# Refining a minibinder against MutT

The target was a MutT protein from Bacillaceae, annotated as a DNA mismatch repair protein. Its binding site combined strands carrying aromatic and aliphatic side chains with neighbouring loops rich in polar and charged ones.

Target sequence: MFTYTLCFIKRKDEILLLNREKPQWMGAWNGVGGKIEREEEPLKNIIREMKEETGLLFKKEDVHYKGTLSWSDVGNTYYDGLYLFVAELPEQIPYVTPIKTAEGILDWKKIEWILHHENVGVANLSYFLETILSDQEIYEHAFIYEEDQVVQFKKKLLNQSLESV

Starting binder, 71 residues: QRRLSALESYLRRLVMFGFFDYDDVDPDNEQDARDAFKDALGHDPTEEELEEFIEVVRRGQAENRRLAGLQ

All structures and outcomes here were computed, and none rests on a binding measurement. Each variant carried two binder substitutions and was compared with the parent, the best design up to that point.

## Y10->K and N64->S

Binder Y10, in helix 1, lay against target W71 and Y78, while N64, in helix 3, grazed target P23. Predicted affinity was lower, and the parent was kept. K10 reached the same rings and formed a salt bridge with target D80; S64 remained peripheral. An ion pair may have been poor compensation for aromatic packing.

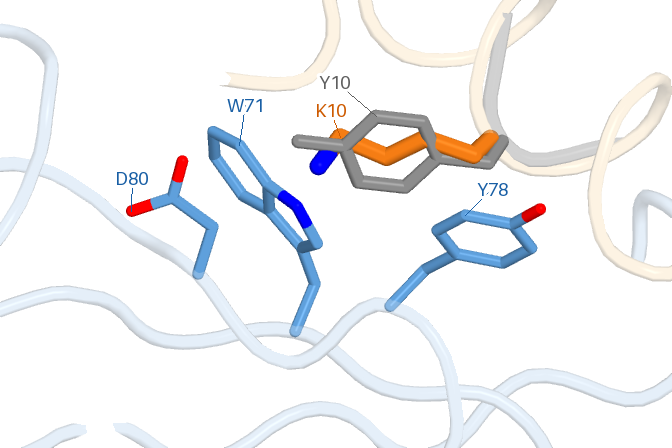
Y10->K beside target W71, Y78 and D80, with the old side chain gray, the new one orange and target residues blue. Only one of the repeated predictions is pictured each time, with dashes for its possible hydrogen bonds; a bond that most other predictions lack is treated as absent in the text.

## R13->L and V15->Q

In helix 1, R13 rested on target W71 and Y145, and V15 brushed target K22. Predicted affinity was essentially unchanged, so the parent stayed. L13 preserved the packing, and Q15 hydrogen-bonded to target Q24. Arginine's hydrocarbon stem, which leucine can mimic, may have been its most useful part.

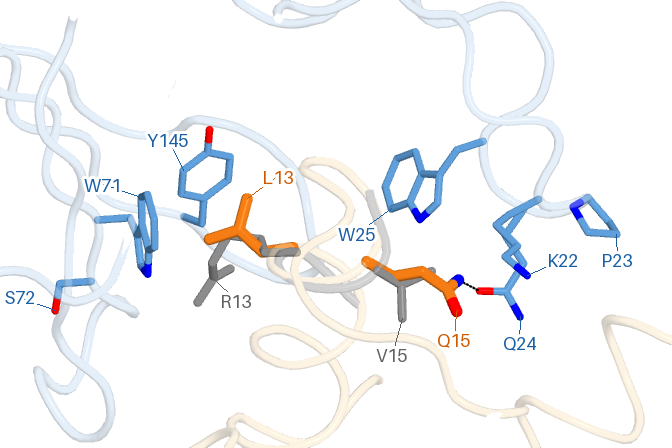
R13->L and V15->Q near target K22, Q24, W25, W71 and Y145.

## A6->N and F19->M

A6, in helix 1, touched target Y78, and the loop residue F19 nestled among target Y4, G34, W71 and L82. The variant had much lower predicted affinity and was dropped. N6 gained a hydrogen bond to target T77, but M19 lost W71 and L82. Methionine probably filled this hydrophobic patch less well than a flat ring.

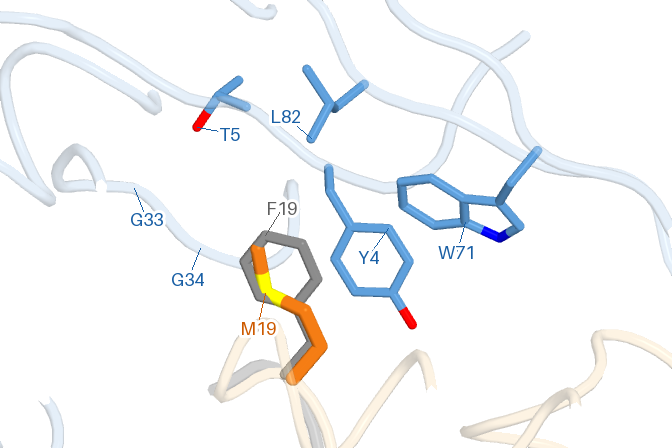
F19->M among target Y4, G34, W71 and L82.

## F17->L and F19->R

Both binder phenylalanines contacted target W71 and L82, and the backbone of F17, in helix 1, hydrogen-bonded to target R20. Predicted affinity was far lower, and neither change was kept. No reliable pose emerged. Removing both rings while putting a charge into a hydrophobic patch plausibly undid the interface.

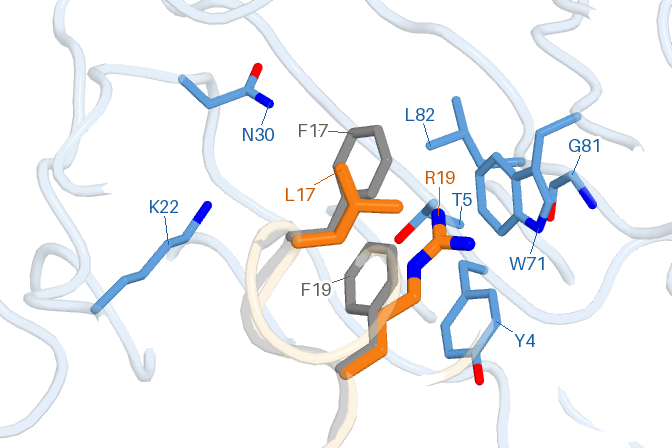
F17->L and F19->R laid onto the parent's pose, near target Y4, W71 and L82.

## L14->K and L67->M

L14, in helix 1, met target Y4, while L67, in helix 3, covered target P23 and Q24. The pair gave lower predicted affinity and was discarded. K14 hydrogen-bonded to Y4 and paired with target D80, but M67 made no lasting contact. The cost could reflect stripping water from lysine, losing the L67 packing, or both.

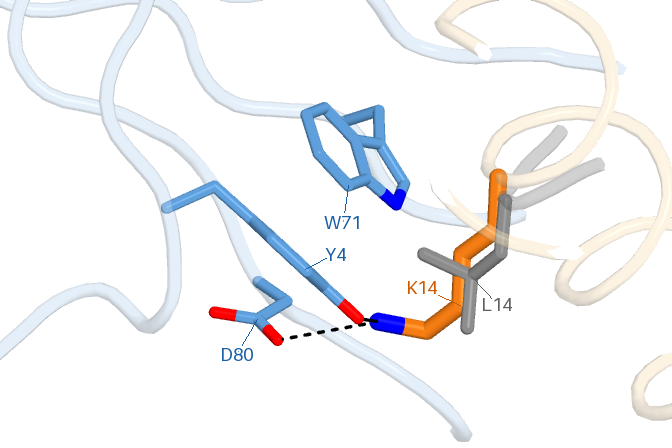
L14->K beside target Y4, W71 and D80.

## L4->M and H43->R

Of these binder loop residues, L4 leaned on target E147 and H43 had no persistent contact. Predicted affinity was higher, and this variant became the parent. M4 stayed on E147, while R43 skimmed target Y78. Binder S9 gained a hydrogen bond to the E147 backbone, and R13 a salt bridge with target D148. Helix 1 may have settled better against this acidic loop, though neither substitution was tested alone.

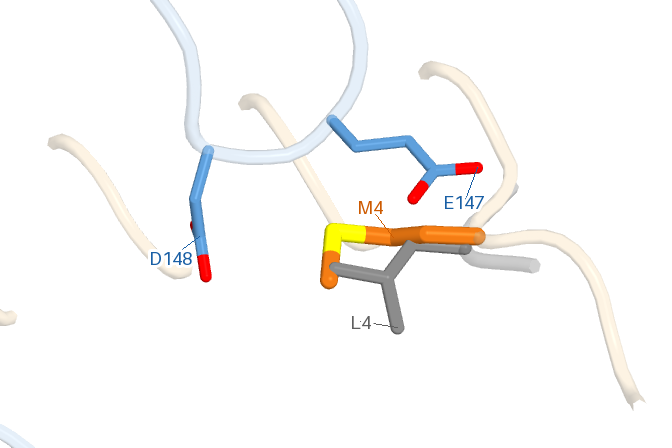
L4->M beside target E147 and D148.

## M16->Q and L41->V

M16, in helix 1, lay on target W25, and L41, in helix 2, on target Y78. With higher predicted affinity, the variant replaced the parent. Both new side chains kept the same partners, so the contacts did not explain the gain.

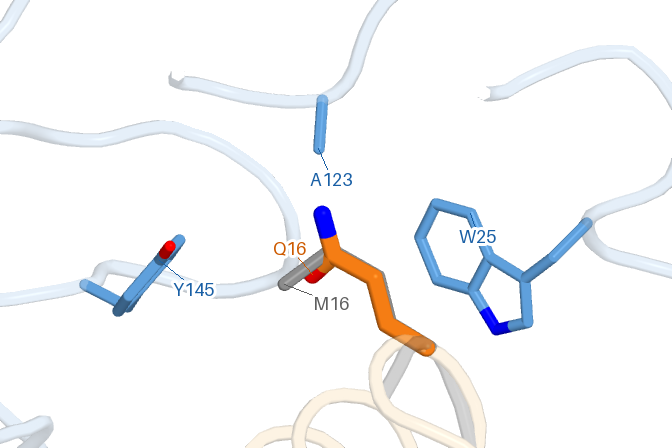
M16->Q near target W25, A123 and Y145.

## R12->L and A40->P

R12, in helix 1, engaged target Q24 and W25 and formed a salt bridge with target D148. A40, in helix 2, just reached target Y4. Predicted affinity came out lower, and the parent stood. L12 retained only packing on W25, and binder F19 lost target W71. Lost polar contacts may have contributed, as may proline's tendency to distort a helix.

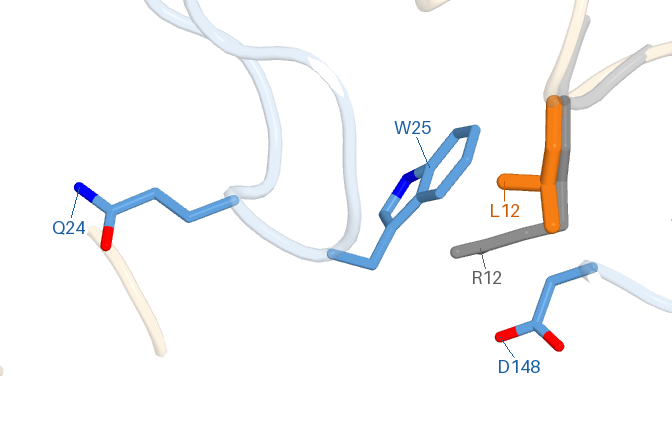
R12->L among target Q24, W25 and D148.

## L14->W and R43->V

Binder L14 now touched target Y4 and W71, while R43 grazed target T77 and Y78. This variant was set aside with much lower predicted affinity. W14 extended to target D80, but binder F19 lost W71 and V43 made no steady contact. The bulky indole probably crowded its neighbours.

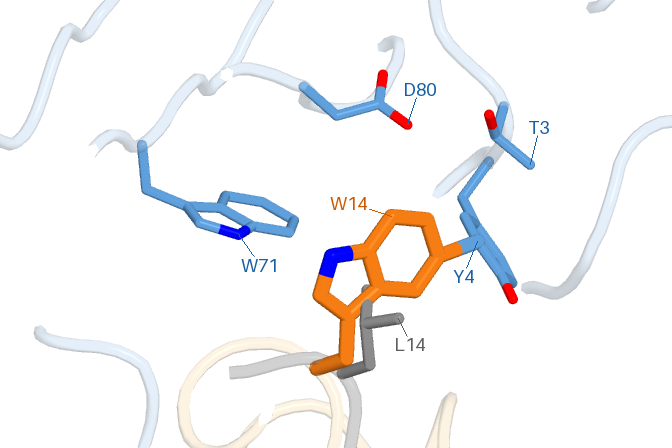
L14->W beside target Y4, W71 and D80.

## L14->A and G18->R

These substitutions replaced L14, on target Y4 and W71, and the loop residue G18, which brushed target R20. Predicted affinity was again far lower, leaving the parent in place. A14 lost its hold on the target, R18 pressed against R20, and binder F17 lost its backbone hydrogen bond there. A cavity, adjacent positive charges and reduced loop flexibility were all plausible costs.

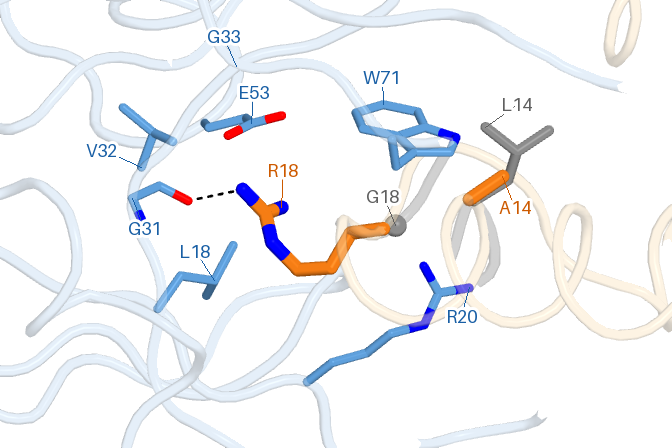
L14->A and G18->R near target R20, E53 and W71.

## E49->W and E63->Y

In helix 3, E49 hydrogen-bonded to target Y78 and E63 rested on target Q24. The result was much lower predicted affinity, and both changes were rejected. Neither ring found a steady partner, and the binder shifted. These edge positions apparently suited flexible polar side chains better.

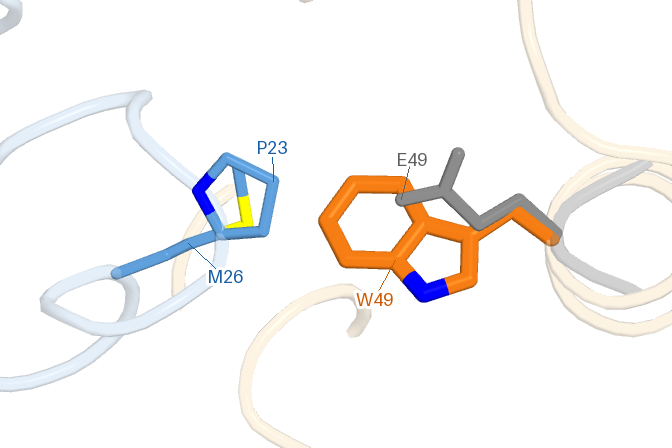
E49->W near target P23 and M26, with the parent laid onto the new pose.

## F17->M and Y22->F

Binder F17 contacted target L6, N30, W71 and L82, and the loop residue Y22 touched target Q24. Predicted affinity held about level, and the parent was retained. M17 kept W71 and the backbone bond to target R20, while F22 lost contact. Binder R12 and R13 also lost their salt bridges with target D148, suggesting that neither these bridges nor a ring at 17 was indispensable.

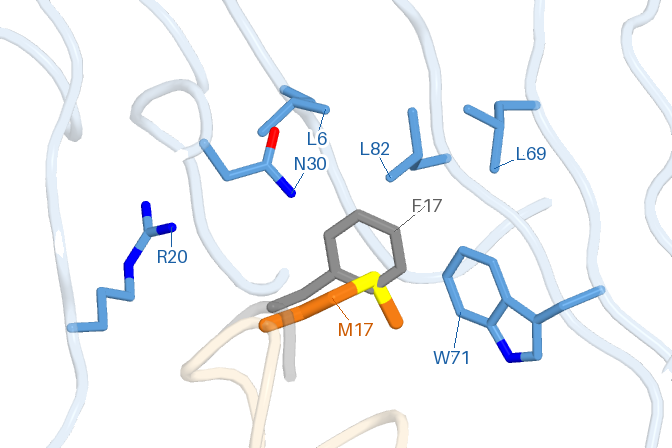
F17->M among target L6, R20, N30, W71 and L82.

## F17->W and N64->Y

Binder F17 combined hydrophobic packing with its backbone bond to target R20, while N64 touched target P23 and hydrogen-bonded to target Q24. Predicted affinity was far lower, so the variant was abandoned. W17 reached target L69 but lost L82 and the R20 bond, and Y64 packed without hydrogen bonding. The larger rings may have pushed the backbone out of place.

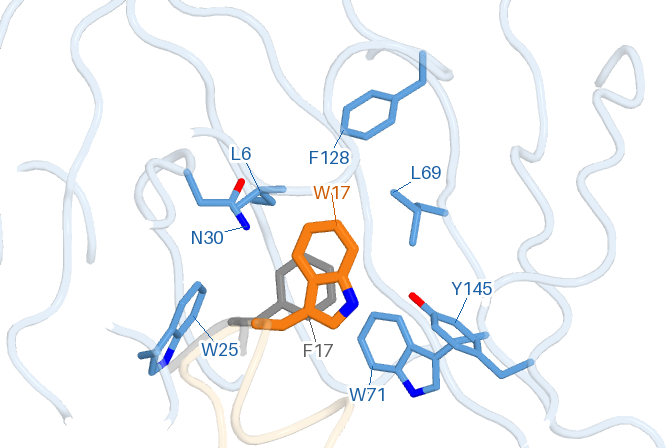
F17->W among target L6, N30, L69 and W71.

## M4->Y and R13->N

Binder M4 lay on target E147; R13 spanned target W71 and Y145 and bonded to the E147 backbone and D148. Much lower predicted affinity ruled this variant out. The binder adopted a different pose, with its new tyrosine unengaged and N13 on target W29. Asparagine probably lacked the nonpolar reach shared by arginine and leucine.

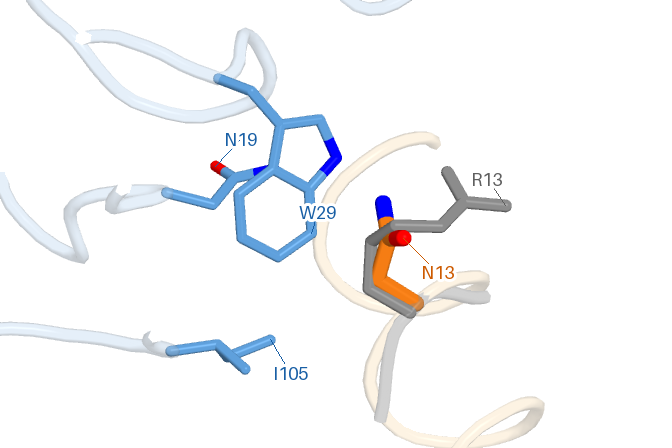
R13->N near target N19, W29 and I105, with the parent laid onto the new pose.

## A6->G and E49->F

Binder A6 sat against target D73 and Y78, and E49 hydrogen-bonded to Y78. The parent was kept, as the variant's predicted affinity was far lower. Both replacements only skimmed the target. Glycine removed a packing methyl group and may have loosened helix 1, while phenylalanine could not supply the hydrogen bond.

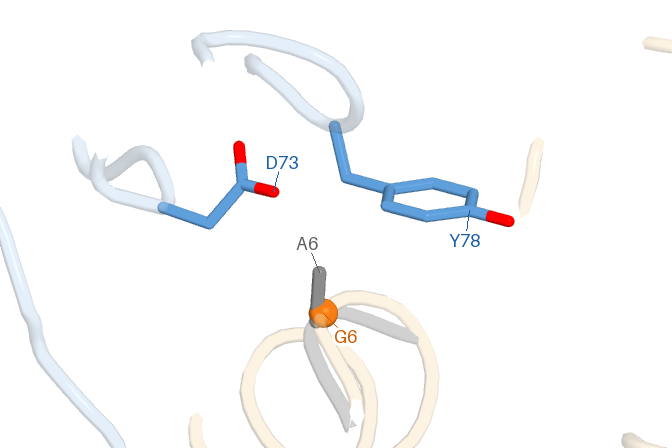
A6->G beside target D73 and Y78.

## V15->D and Q16->M

Binder V15 and Q16 both rested on target W25. Predicted affinity was higher, making this the new parent. D15 formed a salt bridge with target K22 and a hydrogen bond to W25, and the backbone of binder F20 also bonded to K22. As the restored M16 simply kept its packing, charge pairing was the likelier explanation, though it was not isolated.

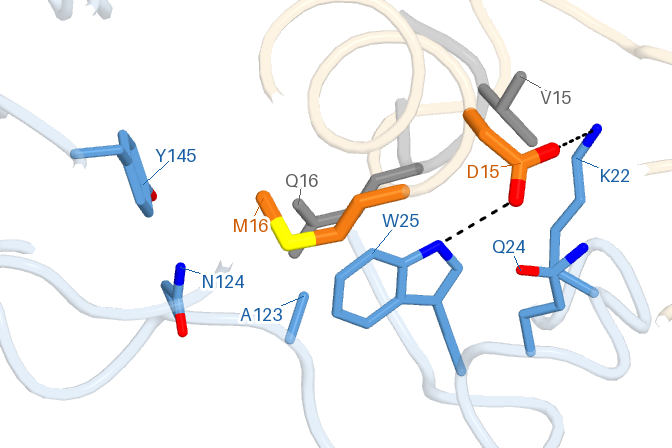
V15->D and Q16->M near target K22, Q24 and W25.

## M16->Y and F17->D

Binder M16 contacted target W25, and F17 lay on target W71 and L82. Predicted affinity proved much lower, and the pair was discarded. The complex could not be modelled with confidence. Burying a carboxylate in a hydrophobic patch was probably costly, and tyrosine may have added crowding.

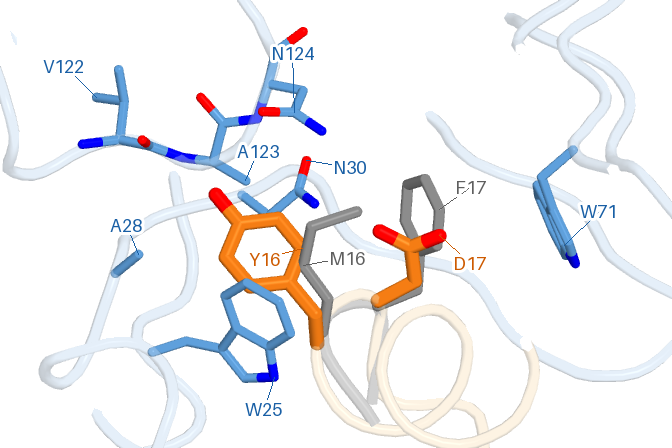
M16->Y and F17->D laid onto the parent's pose, near target W25, N30 and W71.

## R13->D and D15->S

Binder R13 bridged target W71, Y145 and the acidic loop, while D15 paired with target K22. The variant showed far lower predicted affinity and was not kept. D13 touched only Y145, and S15 held target W25 but lost K22. Besides sacrificing packing, aspartate at 13 was probably repelled by target E147 and D148.

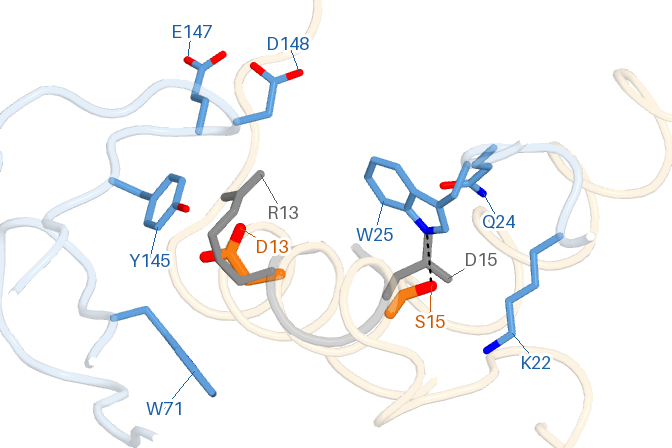
R13->D and D15->S near target K22, W25, Y145, E147 and D148.

## The final design

The best design came from V15->D with Q16->M. It differed from the start by L4->M, V15->D, L41->V and H43->R, with much higher predicted affinity and a confidently modelled interface.

Final sequence: QRRMSALESYLRRLDMFGFFDYDDVDPDNEQDARDAFKDAVGRDPTEEELEEFIEVVRRGQAENRRLAGLQ

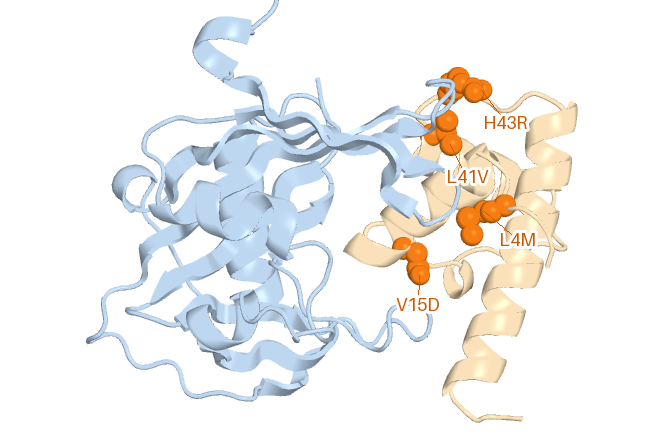
The final complex, with the target pale blue, the binder pale orange and side chains that differ from the start as orange spheres.

## What this target wants

The predictions favored a closely fitted hydrophobic centre, with binder Y10, L14, F17 and F19 covering target Y4, W71, Y78 and L82. They favored rings at 10 and 19, leucine at 14, and phenylalanine or methionine at 17. Binder position 13 suited arginine or leucine, and position 6 suited alanine.

Around that centre, the models favored complementary polar groups: binder D15 by target K22, R12 by target Q24 and D148, E49 by target Y78, and N64 by target Q24. They disfavored charges or tryptophan in the centre, short polar residues at 13, and aromatic replacements along helix 3, even when new contacts appeared. Because substitutions came in pairs, these preferences remained inferences.